A minibinder against a Brevibacillus helix-turn-helix transcriptional regulator

The binder covers a surface of this Brevibacillus helix-turn-helix transcriptional regulator where helices, strands and a loop meet. Aliphatic and aromatic side chains lie there among polar and charged ones. The 63-residue binder makes most of its contacts through its first helix and a few through its second.

Target sequence: MTFKVGRCRLFERLKIADMTQADLAEKIQMKRQQLSDYANNRNVMSLSNARSIAHALGCHIDDLYEWIEIPPSERNRNNNRSREE

Starting binder sequence: SSEELRRALDRFSKAALYAYLGFRRILREAGPGPRDRRLRRRAERGLEAIDEAMRIVEEVEAQ

All structures and changes in binding described here come from computation, not from measurement. Each mutant alters the binder and is compared with the running best, which at first is the starting design.

1. Ser13Gln/Ile50Trp ranks as a loser in predicted binding. In the starting design, binder Ser13 rests against target Ser46 and forms a backbone-to-backbone hydrogen bond with target Leu47, which binder Ile50 only grazes. The mutant cannot be placed reliably on the target. Both replacements add bulk near Leu47 and may crowd that close approach, but their effects cannot be separated.

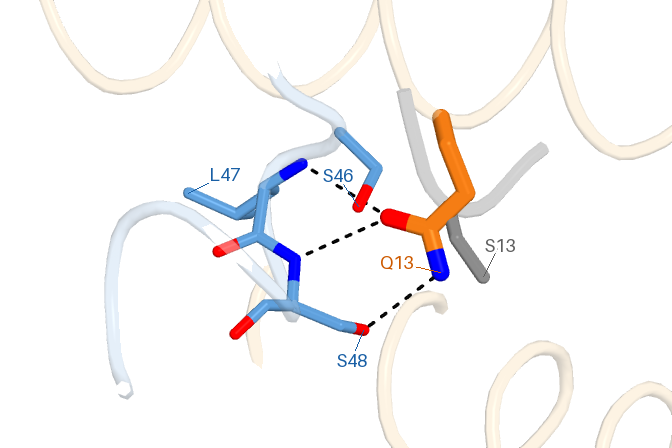
Ser13Gln beside target Ser46, Leu47 and Ser48, with the old side chain gray, the new one orange and the target's residues blue, as in all the close-ups. Only one of the repeated predictions is pictured each time, with dashes for its possible hydrogen bonds; the text counts only contacts that most of the models share.

2. The computed verdict on Leu17Met/Arg25Phe is that binding holds about steady. Binder Leu17 sits against target Met45, Leu47 and Tyr65; methionine keeps these neighbors and adds Ser46, Ala50 and Ile61. At binder position 25, phenylalanine retains target Trp67 but trades Phe3 for Glu69. Binder Arg28 also gains Trp67, while binder Leu21 loses target Ile61 and Asp62. The flexible, nonpolar methionine appears to fit, and gains and losses may cancel. Neither mutation is kept.

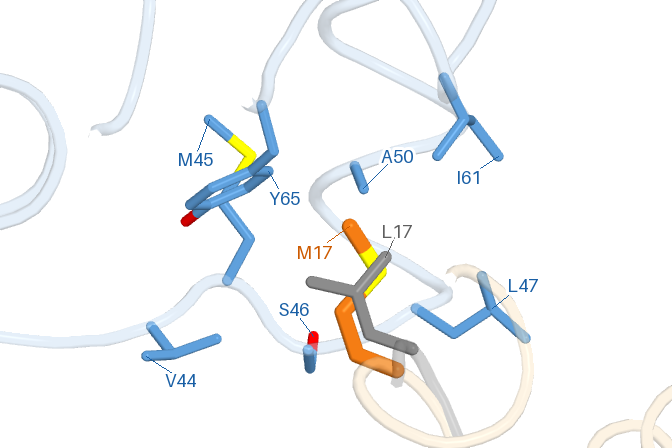
Leu17Met among target Val44, Met45, Ser46, Leu47, Ala50, Ile61 and Tyr65.

3. There is reason to expect that Ala16Lys makes binding weaker. The methyl group of binder Ala16 touches target Leu47, whereas the lysine mutant has no well-defined binding mode. Leucine offers nothing to compensate a charge, so the likely cost is bringing an ammonium group up to a hydrophobic surface.

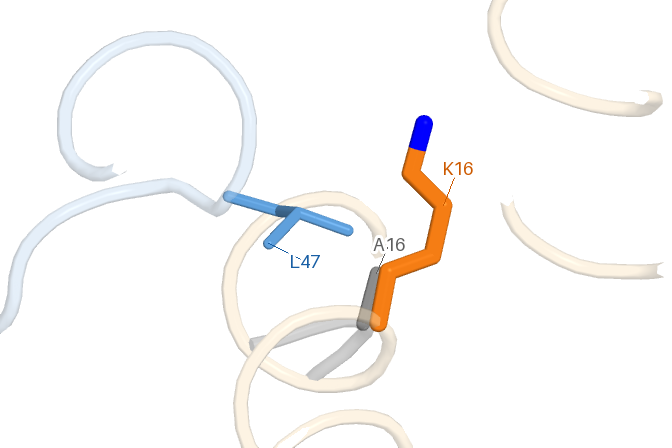
Ala16Lys next to target Leu47.

4. Variant Tyr20Phe/Leu21Ala/Ile50Leu behaves in the model as a compromised binder. Binder Tyr20 lies against target Leu47 and Ile61, and binder Leu21 reaches target Val5, Ile61, Asp62, Tyr65 and Trp67. The mutant's position on the target is uncertain. Losing a hydroxyl at 20 and reshaping the peripheral residue 50 are conservative changes, so the truncation of Leu21 is the natural suspect, although it is not tested alone.

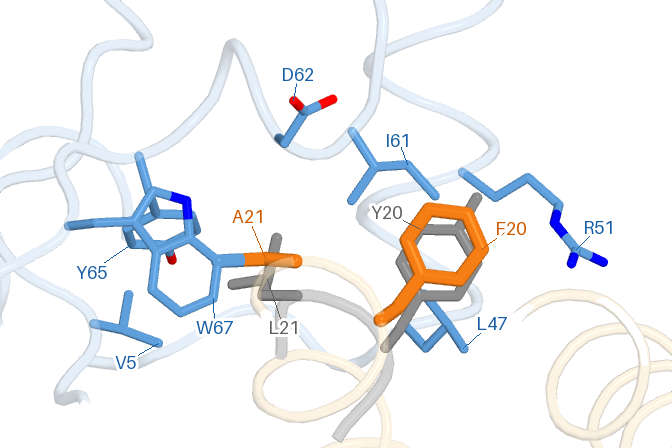
Leu21Ala and Tyr20Phe with target Val5, Leu47, Arg51, Ile61, Asp62, Tyr65 and Trp67.

5. For binding to the target, Leu21Val/Asp51Ser is predicted to be harmful. Valine has less reach than binder Leu21 into the hydrophobic patch around target Val5, Ile61 and Tyr65. Serine removes the charge with which binder Asp51 forms a salt bridge to target Arg51. No dependable complex emerges, and either loss could be responsible.

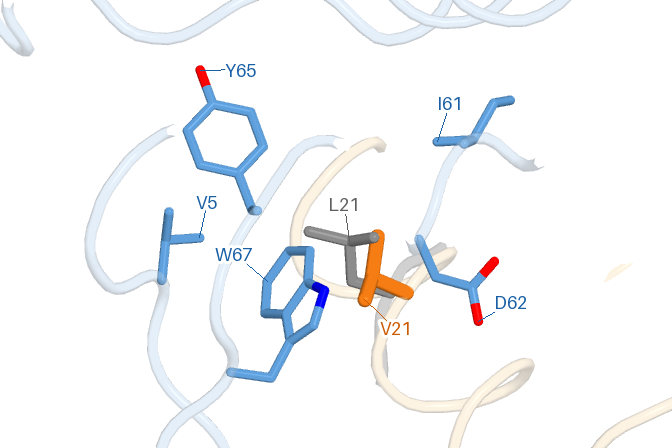
Leu21Val facing target Val5, Ile61, Asp62, Tyr65 and Trp67.

6. Against the target, the Lys14Pro/Leu17Tyr/Arg28Asp form is computed to perform far worse than the running best. Binder Lys14 hydrogen-bonds to target Asn43 and touches Ser46, binder Leu17 occupies its nonpolar site, and binder Arg28 pairs with target Asp62. The mutant yields no trustworthy arrangement, and each change is a plausible cause. Proline disrupts helices, tyrosine is bulky and rigid, and aspartate puts like charges where a salt bridge stood.

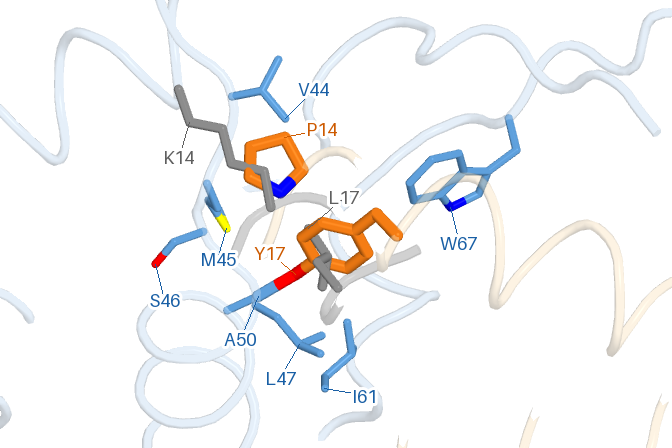
Leu17Tyr and Lys14Pro with target Val44, Met45, Ser46, Leu47, Ala50, Ile61 and Trp67.

7. Leu17Ile counts as a loser in predicted binding. Leucine's contacts with target Met45, Leu47 and Tyr65 give way to an unresolved interface. Since the two residues are isomers, the result points to shape. Isoleucine branches at the beta carbon, next to the backbone, and may fit this site less well than leucine or the unbranched methionine of mutant 2.

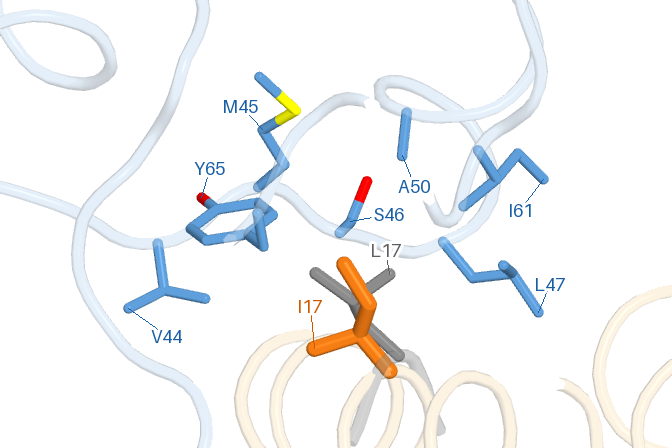
Leu17Ile, laid onto the earlier design's pose, among target Val44, Met45, Ser46, Leu47, Ala50, Ile61 and Tyr65.

8. For Glu58Lys, the modelled verdict is essentially unchanged binding. Binder residue 58, on the second helix, only brushes target Ser48 as either glutamate or lysine. A charge reversal presumably matters little where the contact is so marginal. The starting design remains the running best.

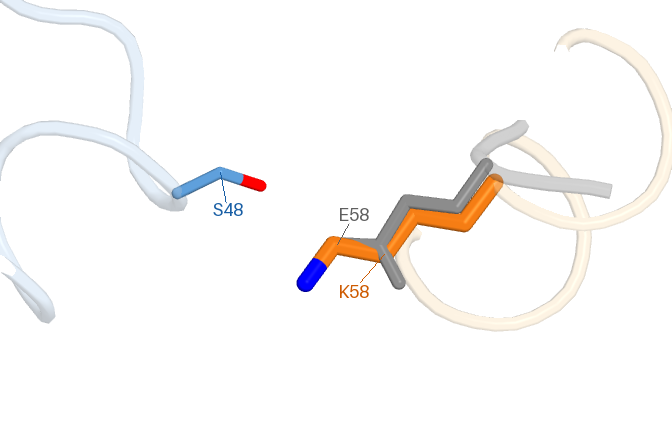
Glu58Lys near target Ser48.

9. Tyr20Ile can be expected to make binding much weaker. The ring of binder Tyr20 spans target Leu47 and Ile61, and with isoleucine the binder finds no convincing placement. Hydrophobicity alone seems insufficient here: a shorter, beta-branched side chain probably cannot cover both residues as a broad ring does.

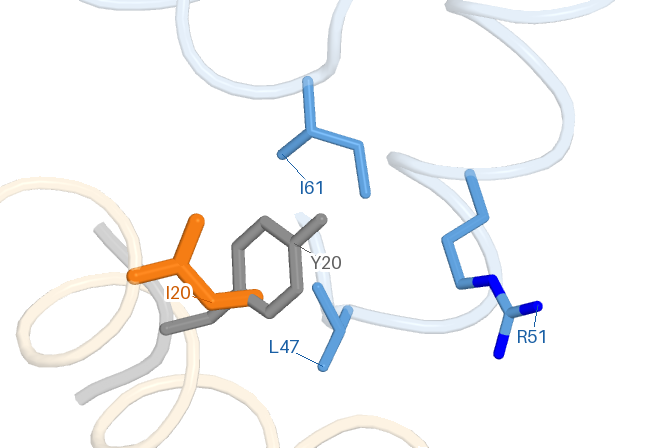
Tyr20Ile with target Leu47, Arg51 and Ile61.

10. Variant Ser13Gly/Arg24Lys/Arg25Met behaves in the prediction as an improved binder. Binder Gly13 gives up the contact with target Ser46 but keeps the backbone hydrogen bond to Leu47. Binder Lys24 still touches target Asp62 without arginine's salt bridge, and binder Arg28 loses its bridge to Asp62 too. Binder Met25 meets target Phe3 and Trp67, as arginine did. These contacts do not explain the gain. Glycine may ease the backbone approach, or uncharged methionine may suit the aromatic rings better. All three mutations pass together into the new running best.

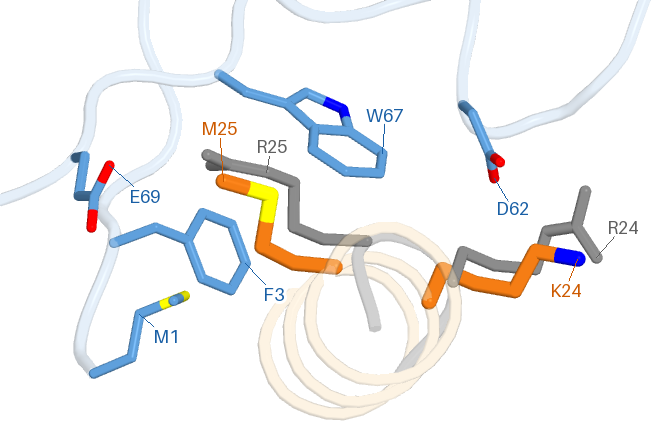
Arg25Met and Arg24Lys with target Met1, Phe3, Asp62, Trp67 and Glu69.

11. For binding, Gly13Ile/Glu58His is predicted to be very harmful. In the running best, binder Gly13 makes the backbone bond to target Leu47, and binder Glu58 now hydrogen-bonds to target Ser48. The mutant does not settle into a clear binding mode. Position 58 tolerated lysine earlier, so suspicion falls on isoleucine holding the backbones apart, though loss of the newer glutamate bond may contribute.

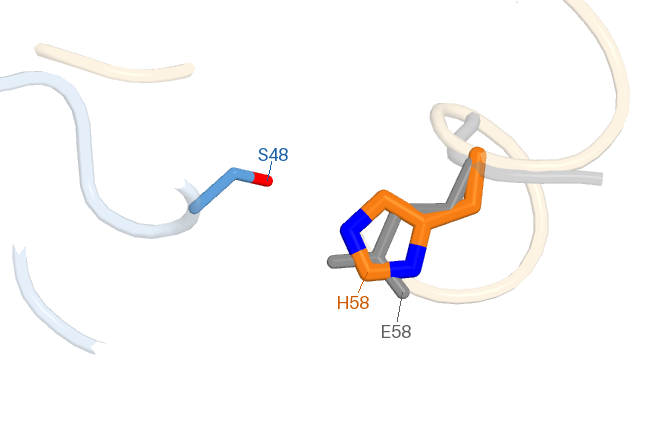
Glu58His, laid onto the earlier design's pose, near target Ser48.

12. In the calculation, the Leu17Ala form performs far worse against the target than the running best. A methyl group replaces the side chain that joins target Met45, Leu47 and Tyr65, and the complex can no longer be modelled with assurance. This single mutation marks binder Leu17 as an anchor, most likely because it buries hydrophobic surface that alanine cannot reach.

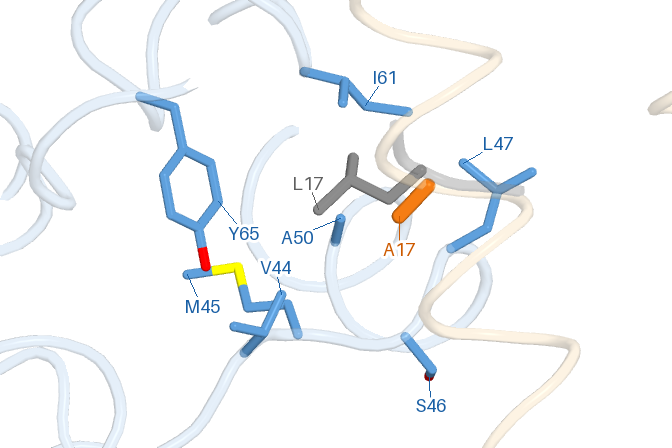
Leu17Ala among target Val44, Met45, Ser46, Leu47, Ala50, Ile61 and Tyr65.

13. Leu17Gly/Leu21Tyr ranks as a heavy loser in predicted binding. Glycine removes the anchoring side chain altogether, while tyrosine adds a large ring where binder Leu21 meets target Val5, Ile61, Asp62 and Tyr65. How the mutant would sit is unclear. Given the alanine result, glycine could account for the whole decline, so little can be concluded about tyrosine at 21.

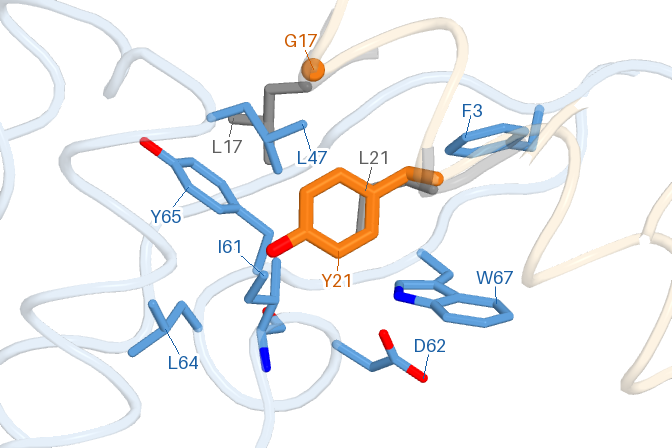
Leu21Tyr and Leu17Gly, laid onto the earlier design's pose, with target Phe3, Leu47, Ile61, Asp62, Leu64, Tyr65 and Trp67.

14. The computed verdict on Glu29Arg/Met54Asn is improved binding. Binder Glu29 touches target Met1, whereas Arg29 has no persistent partner. Binder Asn54 retains methionine's contact with target Leu47 and adds a hydrogen bond to Ser48. Elsewhere, binder Lys14 gains target Val44, binder Glu58 rests against Ser48, and binder Arg28 recovers its salt bridge with target Asp62. An amide is well suited to a serine hydroxyl, but neither mutation is tested alone. Both join the running best.

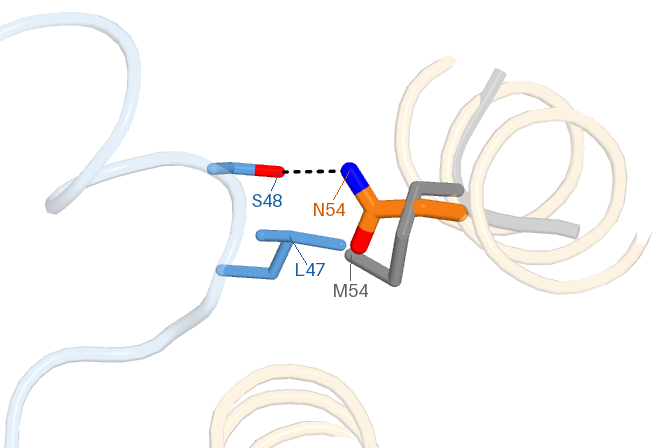
Met54Asn beside target Leu47 and Ser48, with the old binder laid onto the new pose.

15. There are grounds to expect that Gly13Ser/Leu17Val makes binding much weaker. The running best's backbone bond to target Leu47 and its leucine contacts with target Met45, Leu47 and Tyr65 are replaced by an ill-defined interface. Serine at 13 supported that bond in the starting design, which makes valine the likelier cause. It is both short and beta-branched, combining the apparent drawbacks of alanine and isoleucine.

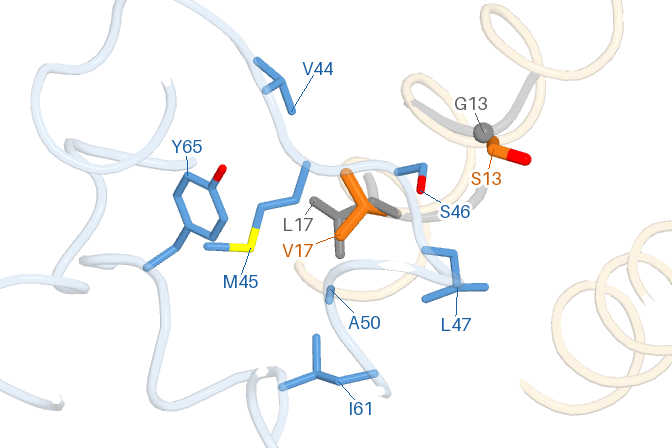
Leu17Val and Gly13Ser with target Val44, Met45, Ser46, Leu47, Ala50, Ile61 and Tyr65.

16. Variant Ala16Leu is modelled as an improved binder. Like alanine, binder Leu16 touches target Leu47, and binder Arg28 gains a contact with target Trp67. The larger nonpolar side chain probably covers Leu47 more fully. This also suggests that lysine's problem in mutant 3 is charge more than size. The mutation is kept.

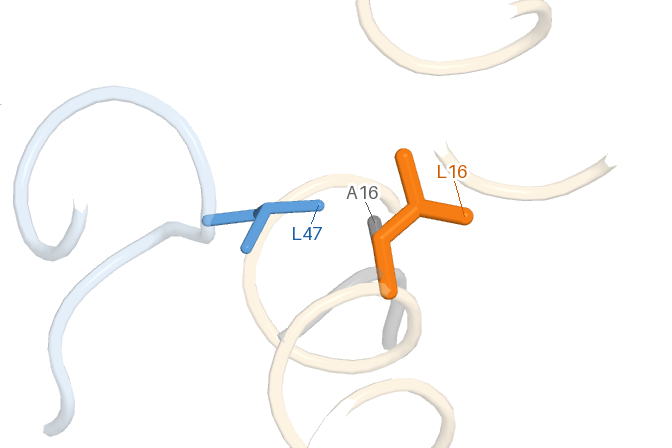
Ala16Leu next to target Leu47.

The best design overall is mutant 16, which carries Ser13Gly/Ala16Leu/Arg24Lys/Arg25Met/Glu29Arg/Met54Asn. Its predicted binding is far better than that of the starting design, and its interface is modelled with confidence. In this complex, binder Arg29 forms a salt bridge with target Glu69, and binder Lys24 also reaches target Trp67.

Final binder sequence: SSEELRRALDRFGKALLYAYLGFKMILRRAGPGPRDRRLRRRAERGLEAIDEANRIVEEVEAQ

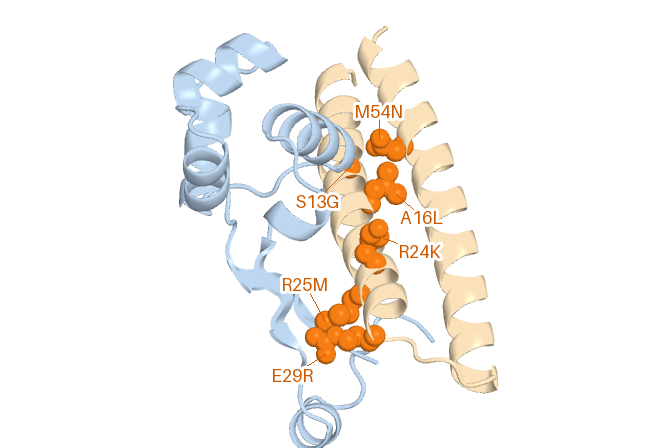
The whole final complex, with the target pale blue, the binder pale orange and the side chains that differ from the start shown as orange spheres.

The predictions favor a binder that covers the target's hydrophobic patch at Leu47, Ile61 and Tyr65 with well-fitted side chains from one helix. Single mutations support leucine at binder position 16, leucine at 17 and tyrosine at 20; methionine also appears tolerable at 17. Leucine at 21 and a small residue at 13, where the backbone bonds to target Leu47, are favored on the less direct evidence of combined mutants.

Around this core, the preferred design sets binder Tyr18 against target Val5 and Val44, and binder Met25 against target Phe3 and Trp67. Its rim is polar: binder Lys14 hydrogen-bonds to target Asn43, and binder Asn54 and Glu58 to target Ser48. Binder Arg28, Arg29 and Asp51 pair with target Asp62, Glu69 and Arg51, respectively, although the separate worth of these bonds is not established.

The predictions argue most directly against lysine at 16, small or beta-branched residues at 17, and isoleucine in place of the ring at 20. With less certainty, they also disfavor bulk at 13 and a shortened side chain at 21.